A minibinder against a Vibrio helix-turn-helix regulator

The starting design was a 92-residue helical minibinder set against a helix-turn-helix transcriptional regulator from the Vibrio harveyi group. Every structure and binding outcome here was computed, and none was measured.

Target: MLENYPQKTILDFVSMEEMQSLFGSRRSIYDQIQDGRLPKPLNPYGNRRMWPKSEILELQRAILLGYTKPQIKELVVELTAKRKELAESLVSPQEQKTELAK

Starting design: SEEAEEELQRAVEEAVQRFARRAAESGSSNANNIRIIIRNLRWMMRNGAFLSAEEFRAFFEAALEAEARRGRGFDDDDDAALRRRRRRRRRS

Predicted complex (target, then binder):
């Protein structure tokens, strides 16, 4: 199988456990989501809440480069918009629309 | 390639040693921030954040500069979850 599928565009995910090692307790993570400094999780495998790894990598880069809270919030908006775009291009729009809209 | 991956890994370890040395010289509160940076850099490396040693070195120099600015003065309230007291030892 060949091909030019960059591995970075394949949806790898970060678990809640891994997120806690990066961003603090589960409660802190939900607080950051509510505040708009972390994106909402997805359920790629059913019941587990997970985050696209590429999004978390971009966030970690921004944090280490000294982005301010408003800059982080803007990045989260951008990442959320990109994930929606990518999901629609990879799977049936009908399935994704129903899941993502809710 | 294997050679590029080895060079990247070496560059990351050199950066980690530089940060570890700064932590040893800085005192306790800055040392904790530096340990968080090291942990995050290692996580990023394990997860494919950098394609080459050159890319990593450019990022590292920028991150080092940002850390120096931050070490000079914490602006206002930061998010405590990442920086100061909260990341230490919670009750769990």
């Amino acid at each position: 199988m060949l091909e030019n599928y960059p591995q970075k565009t394949i949806l790898d995910f970060v678990s809640m456990e891994e997120m806690q090692s990066l961003f603090g307790s589960r409660r802190s993570i939900y607080d950051q989501i509510q505040d708009g400094r972390l994106p909402k999780p997805l359920n790629p495998y059913g019941n587990r809440r997970m985050w696209p790894k590429s999004e978390i990598l971009e966030l970690q880069r921004a944090i280490l480069l000294g982005y301010t809270k408003p800059q982080i919030k803007e990045l989260v908006v951008e990442l959320t918009a990109k994930r929606k775009e990518l999901a629609e291009s990879l799977v049936s729009p009908q399935e994704q629309k129903t899941e993502l809209a809710k | 390639s294997e050679e590029a991956e080895e060079e990247l890994q070496r560059a990351v370890e050199e950066a980690v040693q530089r940060f570890a040395r700064r932590a040893a010289e800085s005192g306790s509160s800055n040392a904790n921030n530096i340990r968080i940076i090291i942990r995050n850099l290692r996580w990023m490396m394990r997860n494919g954040a950098f394609l080459s040693a050159e890319e990593f070195r450019a990022f590292f120099e920028a991150a080092l500069e940002a850390e120096a600015r931050r070490g000079r003065g914490f602006d206002d309230d930061d998010d405590a979850a990442l920086r100061r007291r909260r990341r230490r030892r919670r009750r769990s």

The binder's second helix lay across the target's Leu22, Leu57, Gln60 and Leu64, presenting Ile37, Asn40, Leu41, Trp43, Met44 and Asn47. Its third helix set Phe59 against the target's Arg61, Leu64 and Leu65, with a salt bridge from Glu55 to that arginine. Each trial was compared with the parent sequence, the best design up to that point. All swaps were in the binder.

Trial 1. Once Asn40Gln and Arg85Leu were introduced, the predicted interaction stayed about the same, and the parent sequence was kept. The longer Gln40 gave up a hydrogen bond to the target's Gln60 but stayed against it and also reached Leu64, perhaps an even trade. Position 85 made no lasting contact.

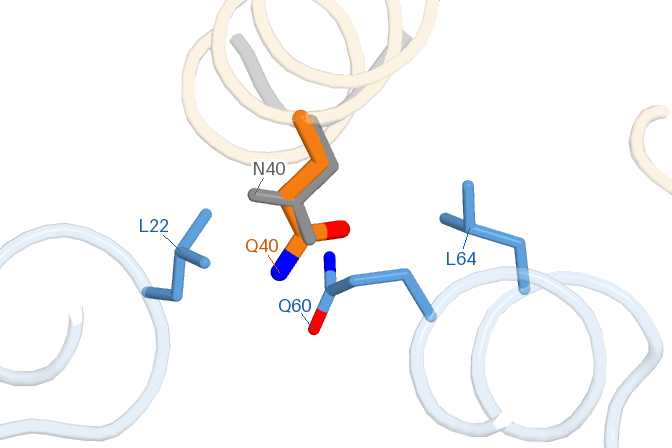
Asn40Gln beside the target's Leu22, Gln60 and Leu64, with the old side chain gray, the new one orange and target residues blue. Only one of the repeated predictions is pictured each time, with dashes for its possible hydrogen bonds; a bond that most other predictions lack is treated as absent in the text.

Trial 2. Adding Met44Tyr, Arg70Leu and Arg90Tyr was expected to make binding far weaker. Flexible Met44 had fitted among the target's Leu57, Gln60 and Arg61, where a rigid ring may lack room. Arg70 had hydrogen-bonded to the backbone of the target's Ile63, while Arg90 was outside the interface. The variant could not be placed reliably, leaving the cause uncertain.

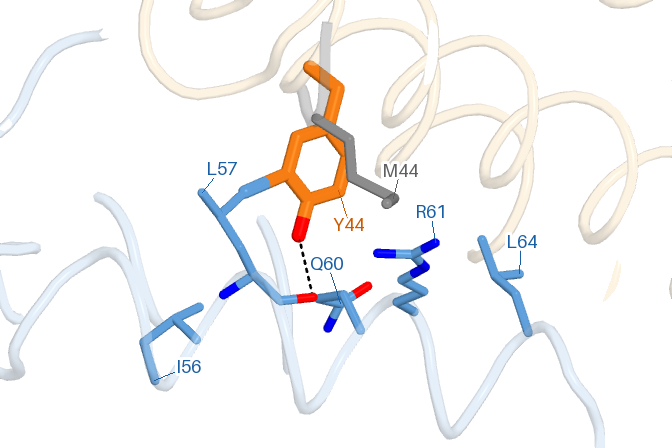
Met44Tyr among the target's Leu57, Gln60 and Arg61.

Trial 3. For Asn40Phe with Asn47Phe, the prediction was severely impaired binding, with no dependable pose. The asparagines had hydrogen-bonded to the target's Gln60 and Lys53, respectively. Phenylalanine can make neither bond and needs much more space, so either swap could have been responsible.

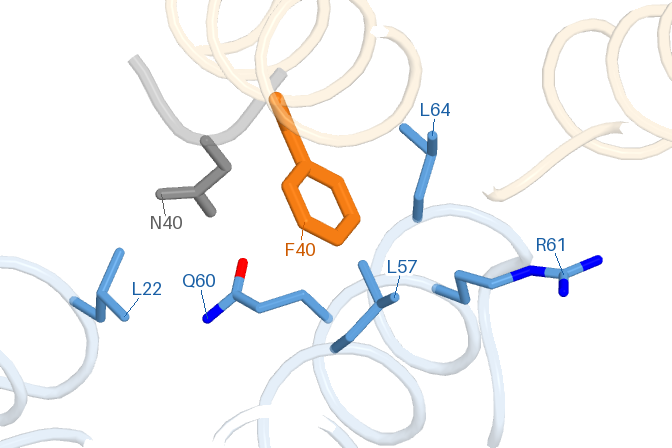
Asn40Phe near the target's Leu22, Gln60 and Leu64.

Trial 4. Against the parent sequence, the Phe50Leu and Ala63Ser variant was predicted to bind far more weakly. Phe50 had only grazed the target's Arg61, and Ala63 its Leu64 and Leu65. Such light contacts did not explain the loss of a credible pose, though a hydroxyl may sit poorly beside leucines.

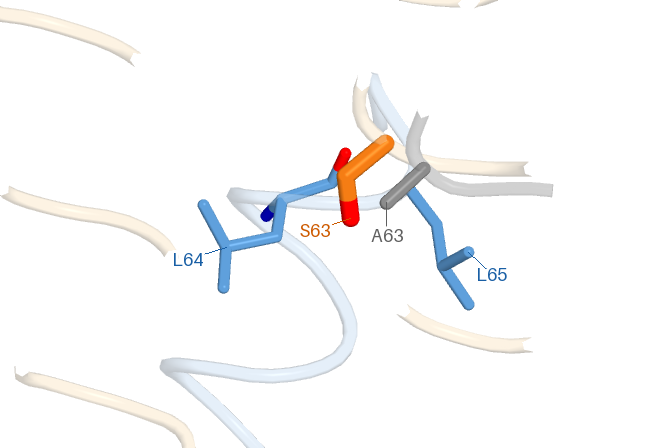
Ala63Ser by the target's Leu64 and Leu65, with the variant overlaid on the earlier pose.

Trial 5. Trp43Val, Gly48Ser and Arg70Lys together strongly disfavored modelled binding and left the placement unresolved. Trp43 had covered the target's Val14, Leu22, Ile56, Leu57 and Gln60 and hydrogen-bonded to Glu18. Valine would leave much of that surface bare, a plausible cause. Still, the other swaps removed a flexible loop glycine outside the interface and shortened the side chain bonded to the target's Ile63.

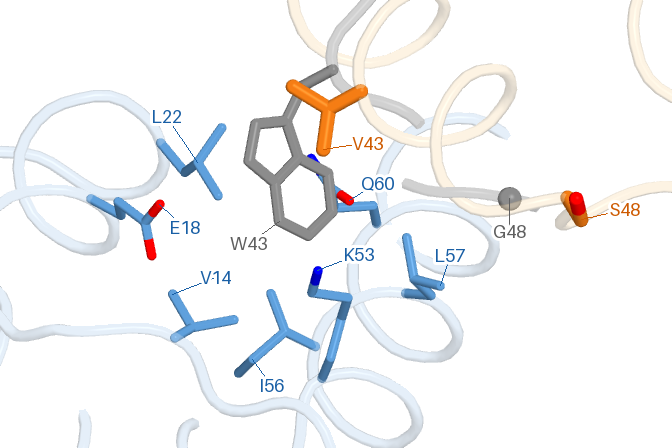
Trp43Val and Gly48Ser with the target's Val14, Glu18, Leu22 and Leu57.

Trial 6. Arg70Gly and Leu82Val left the predicted hold about as it was, and neither was kept. The pose shifted and the hydrogen bond to the target's Ile63 backbone disappeared, while position 82 stayed clear of the target. That bond looked dispensable, making the Arg70 swaps less likely causes in trials 2 and 5.

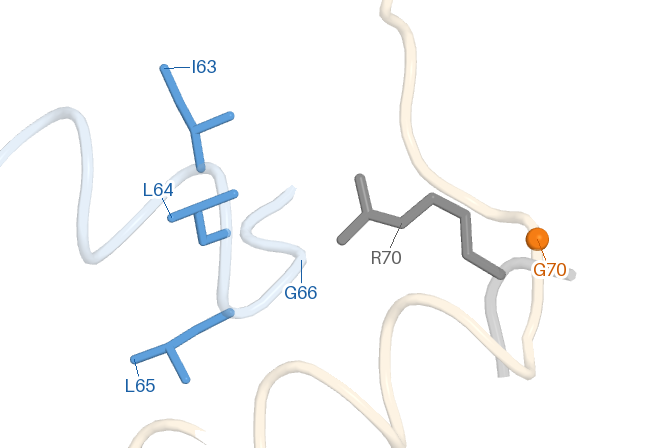
Arg70Gly near the target's Ile63, Leu64 and Gly66.

Trial 7. With Asn40Asp and Arg69Asn in place, the computed interaction was essentially unaltered, and the parent sequence stood. Aspartate, nearly the same shape as asparagine, preserved the hydrogen bond to the target's Gln60 and leaned against Leu64. Position 69 had no persistent partner.

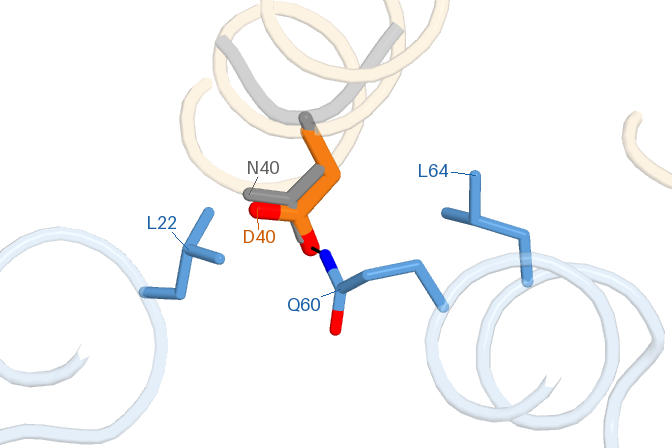
Asn40Asp beside the target's Leu22, Gln60 and Leu64.

Trial 8. Adding Asn47Asp and Asp78Lys made expected binding much weaker, and no trustworthy pose emerged. Asn47 had touched the target's Leu57 and hydrogen-bonded to Lys53, and a short carboxylate there may be poorly placed beside the leucine. Alternatively, Lys78 may have been repelled by the target's Lys69, which Asp78 had brushed.

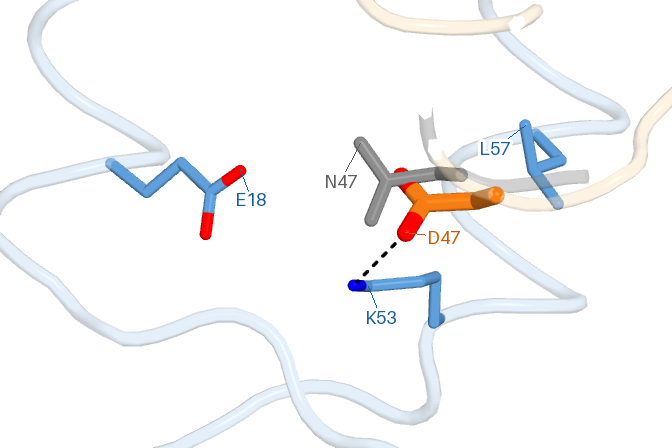
Asn47Asp near the target's Glu18, Lys53 and Leu57.

Trial 9. The prediction for Asp79Glu, Leu82Phe and Arg90Ile was little change in binding, and they were set aside. All lay in the fourth helix and none engaged the target before or after, so the added hydrophobic surface apparently found no partner.

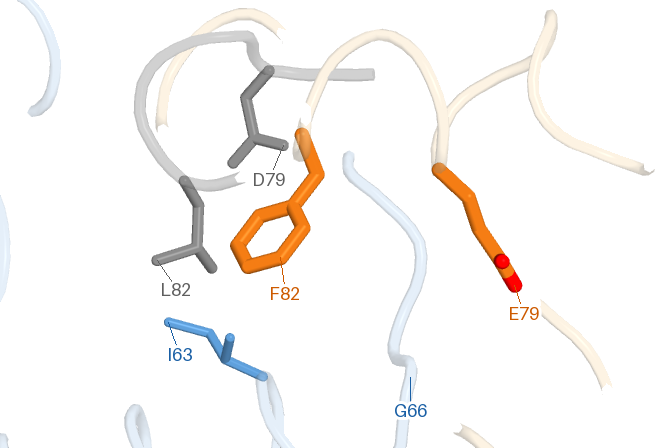
Asp79Glu and Leu82Phe with the target's Ile63 and Gly66, the old binder overlaid on the new pose.

Trial 10. The Asp77Thr, Ala81Ser and Leu82Met variant was predicted to bind about as well as the parent sequence, which was retained. Thr77 lost a glancing contact with the target's Lys69, apparently at little cost. The other positions remained out of contact.

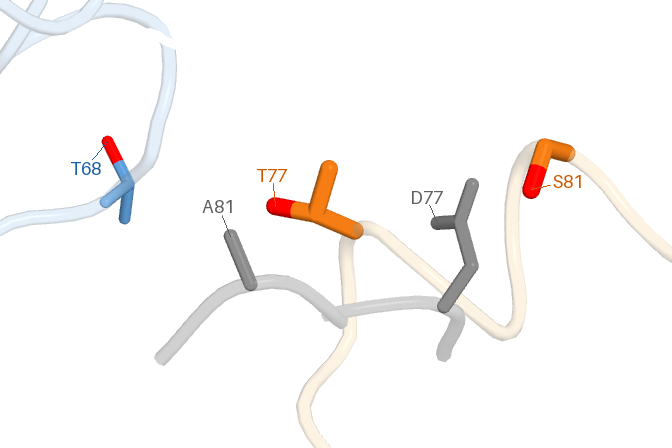
Asp77Thr and Ala81Ser with the target's Thr68, the old binder overlaid on the new pose.

Trial 11. Trp43Phe with Arg84Glu favored predicted binding, and both entered the parent sequence. Phe43 still covered the target's Val14, Leu22, Leu57 and Gln60, while giving up the Ile56 contact and the hydrogen bond to Glu18. The pose shifted, and the binder's Asn40 gained a hydrogen bond to the target's Leu22 backbone. The smaller ring may have let the helix settle better, although a contribution from Glu84, outside the interface, could not be excluded.

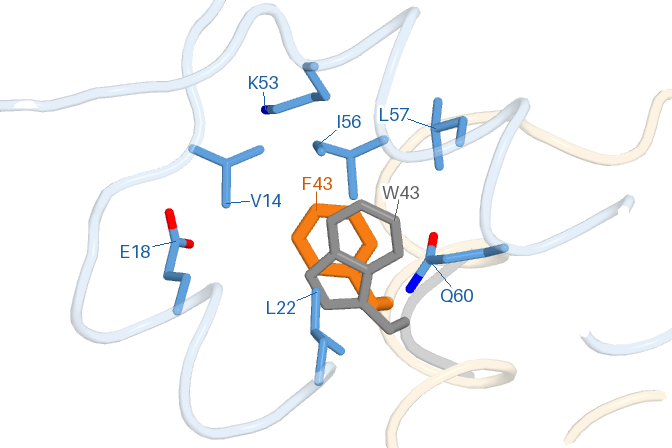
Trp43Phe among the target's Val14, Glu18, Leu22, Leu57 and Gln60.

Trial 12. Ala15Gly, Asn47Glu and Glu67Gln left the modelled hold tighter, and all were carried forward. In a shifted pose, Glu47 replaced the hydrogen bond to the target's Lys53 with a salt bridge and kept contact with Leu57. Unlike aspartate, glutamate may be long enough to lie along the leucine and deliver its charge to the lysine. It was the likeliest contributor, since the other positions were off the interface, but was never tested alone.

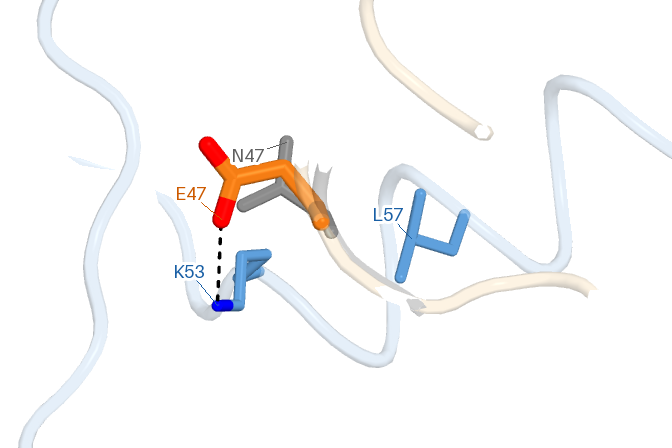
Asn47Glu beside the target's Lys53 and Leu57.

Trial 13. Once Phe60Leu and Ser92Gln were introduced, the predicted interaction strengthened, giving a new parent sequence. Neither position contacted the target directly, but the binder's Leu41 regained a contact with the target's Leu64 that had lapsed since the start. Leu60 may have altered how the binder's helices fitted together, though the contacts did not establish this.

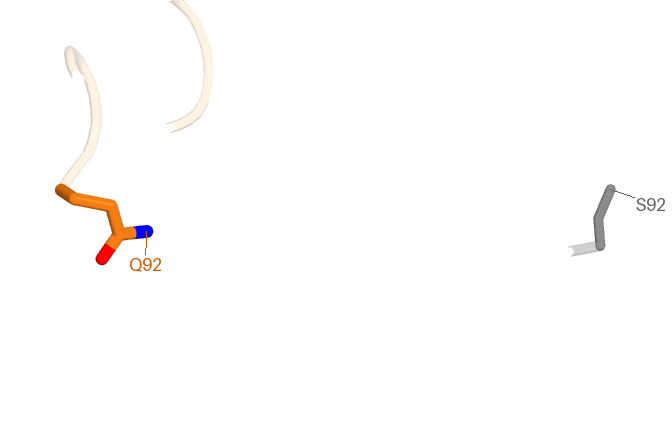
Ser92Gln, with the old binder overlaid on the new pose and no target residue close enough to draw.

Trial 14. Adding Asn40Gln, Ala63Val and Arg85Leu was expected to make binding far weaker. The pose moved, and Gln40 kept the bond to the target's Leu22 backbone but lost its grip on Gln60. Val63 still met the target's Leu64, whereas the binder's Leu41 no longer did. Position 85 stayed uninvolved. Asn40Gln and Arg85Leu had been neutral in trial 1, so either branched Val63 crowded the site or the newer pose demanded more of position 40.

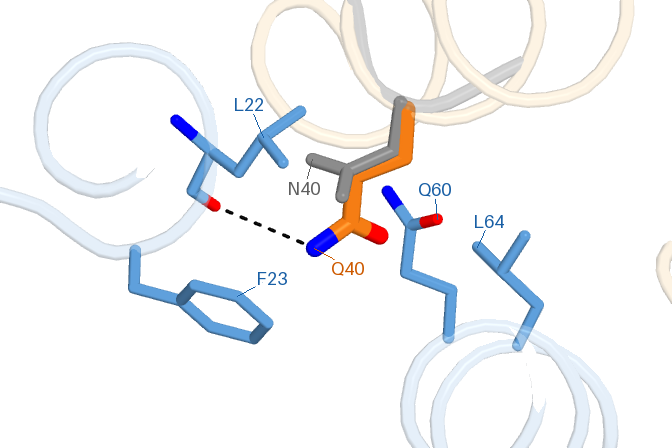
Asn40Gln beside the target's Leu22, Phe23, Gln60 and Leu64.

Trial 15. For Phe43Leu with Ala49Leu, the prediction was greatly impaired binding, without a reliable placement. Leucine offered less surface than the ring that had rested against the target's Glu18, Leu22, Leu57 and Gln60. A larger residue at 49 may also have disturbed the loop whose backbone hydrogen-bonded to the target's Arg61.

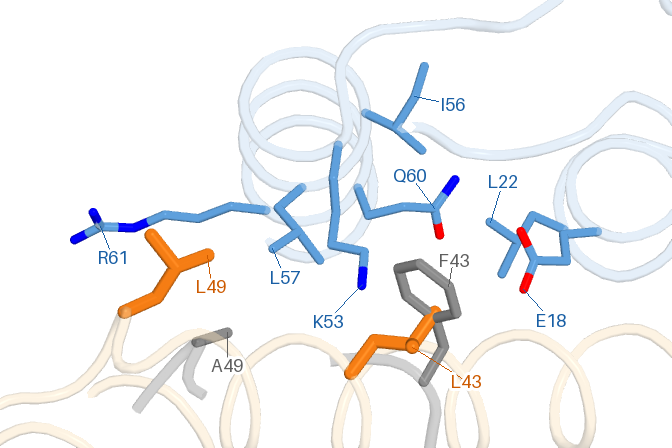
Phe43Leu and Ala49Leu with the target's Leu22, Leu57, Gln60 and Arg61.

Trial 16. The Ile36Val, Ala49Thr and Leu51His variant was predicted to bind more weakly than the parent sequence. The pose shifted, and Thr49 lost the backbone hydrogen bond to the target's Arg61, merely skimming it and Leu57. Position 36 still grazed the target's Leu22, and 51 remained unengaged. This again suggested that the loop needed a small residue at 49.

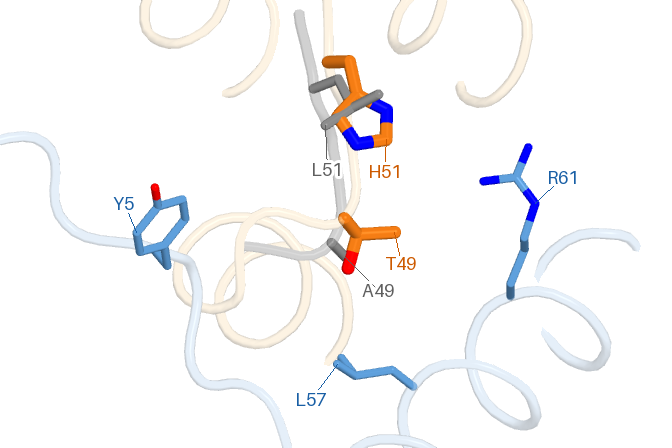
Ala49Thr and Leu51His with the target's Tyr5, Leu57 and Arg61.

Trial 17. Leu41Met, Glu47Pro and Phe59Tyr heavily disfavored computed binding, and the pose became uncertain. Proline removed the salt bridge to the target's Lys53 and could distort the helix. Leu41 had met the target's Leu64, and Phe59 its Arg61, Leu64 and Leu65, a largely nonpolar setting for an added hydroxyl. Any of these swaps could have mattered.

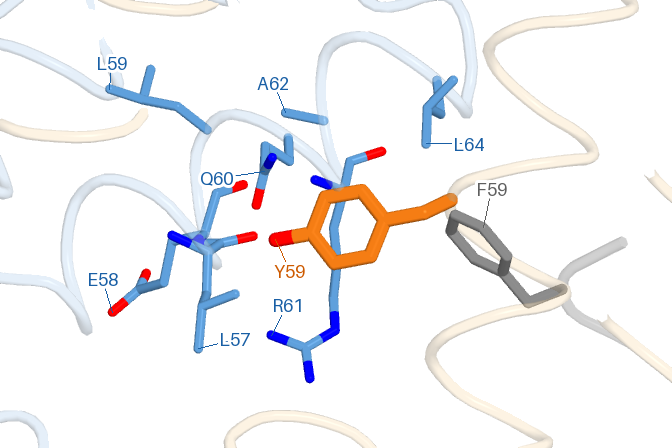
Phe59Tyr near the target's Arg61 and Leu64, with the variant overlaid on the earlier pose.

Trial 18. Met44Ala, Leu51Val and Glu55Met left the predicted hold far looser, with no convincing pose. Alanine could not fill the space among the target's Leu57, Gln60 and Arg61, the most direct explanation. Leu51 was off the interface, and Glu55 had already lost its original salt bridge.

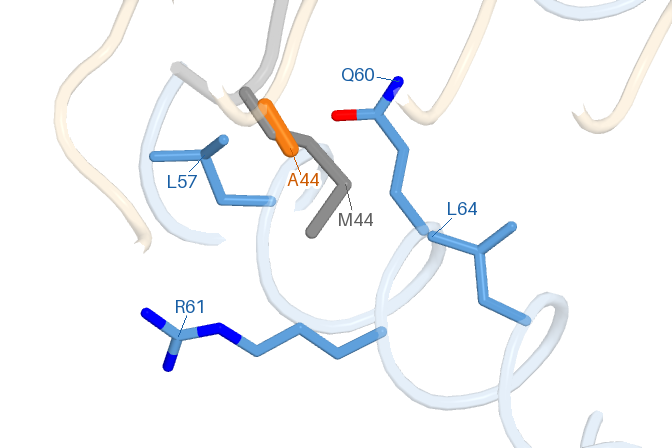
Met44Ala among the target's Leu57, Gln60, Arg61 and Leu64.

The best design came from trial 13 and carried Ala15Gly, Trp43Phe, Asn47Glu, Phe60Leu, Glu67Gln, Arg84Glu and Ser92Gln. It was predicted to bind far better than the start, with a confidently modelled interface.

Final design: SEEAEEELQRAVEEGVQRFARRAAESGSSNANNIRIIIRNLRFMMREGAFLSAEEFRAFLEAALEAQARRGRGFDDDDDAALRERRRRRRRQ

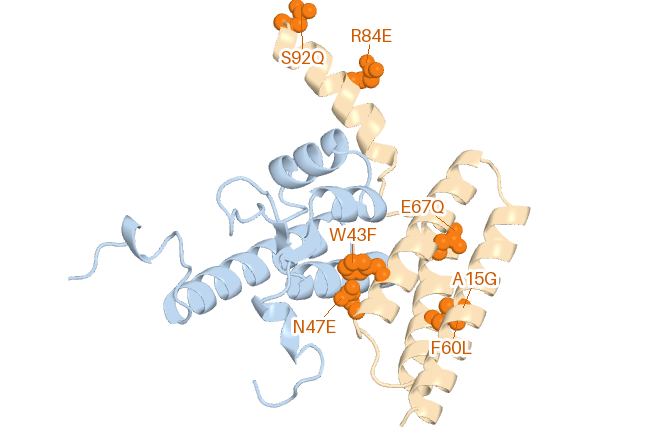
The final complex, with the target pale blue, the binder pale orange and side chains that differ from the start as orange spheres.

For this target, the predictions favored a hydrophobic center with a polar rim, though grouped swaps made each single preference an inference. The target's Leu22, Leu57 and Gln60 suited an aromatic ring at binder position 43, preferably phenylalanine, with flexible methionine at 44. The target's Leu64 and Leu65 were covered by the binder's Ile37, Leu41, Phe59, Ala63 and Ala66.

At the rim, the predictions favored asparagine at 40 for the target's Gln60 and Leu22 backbone, glutamate at 47 for its Lys53, and alanine at 49 for the backbone bond to its Arg61. The final model also paired the binder's Arg46 with the target's Glu18, and Asp76 with the target's Arg37 and Lys69, and laid Phe74 against the target's Phe23 and Ile63. These positions went untested.

The predictions argued against aliphatic residues at 43, tyrosine or alanine at 44, phenylalanine at 40, phenylalanine, aspartate or proline at 47, and anything larger than alanine at 49 or 63. Swaps confined to the fourth helix made little modelled difference.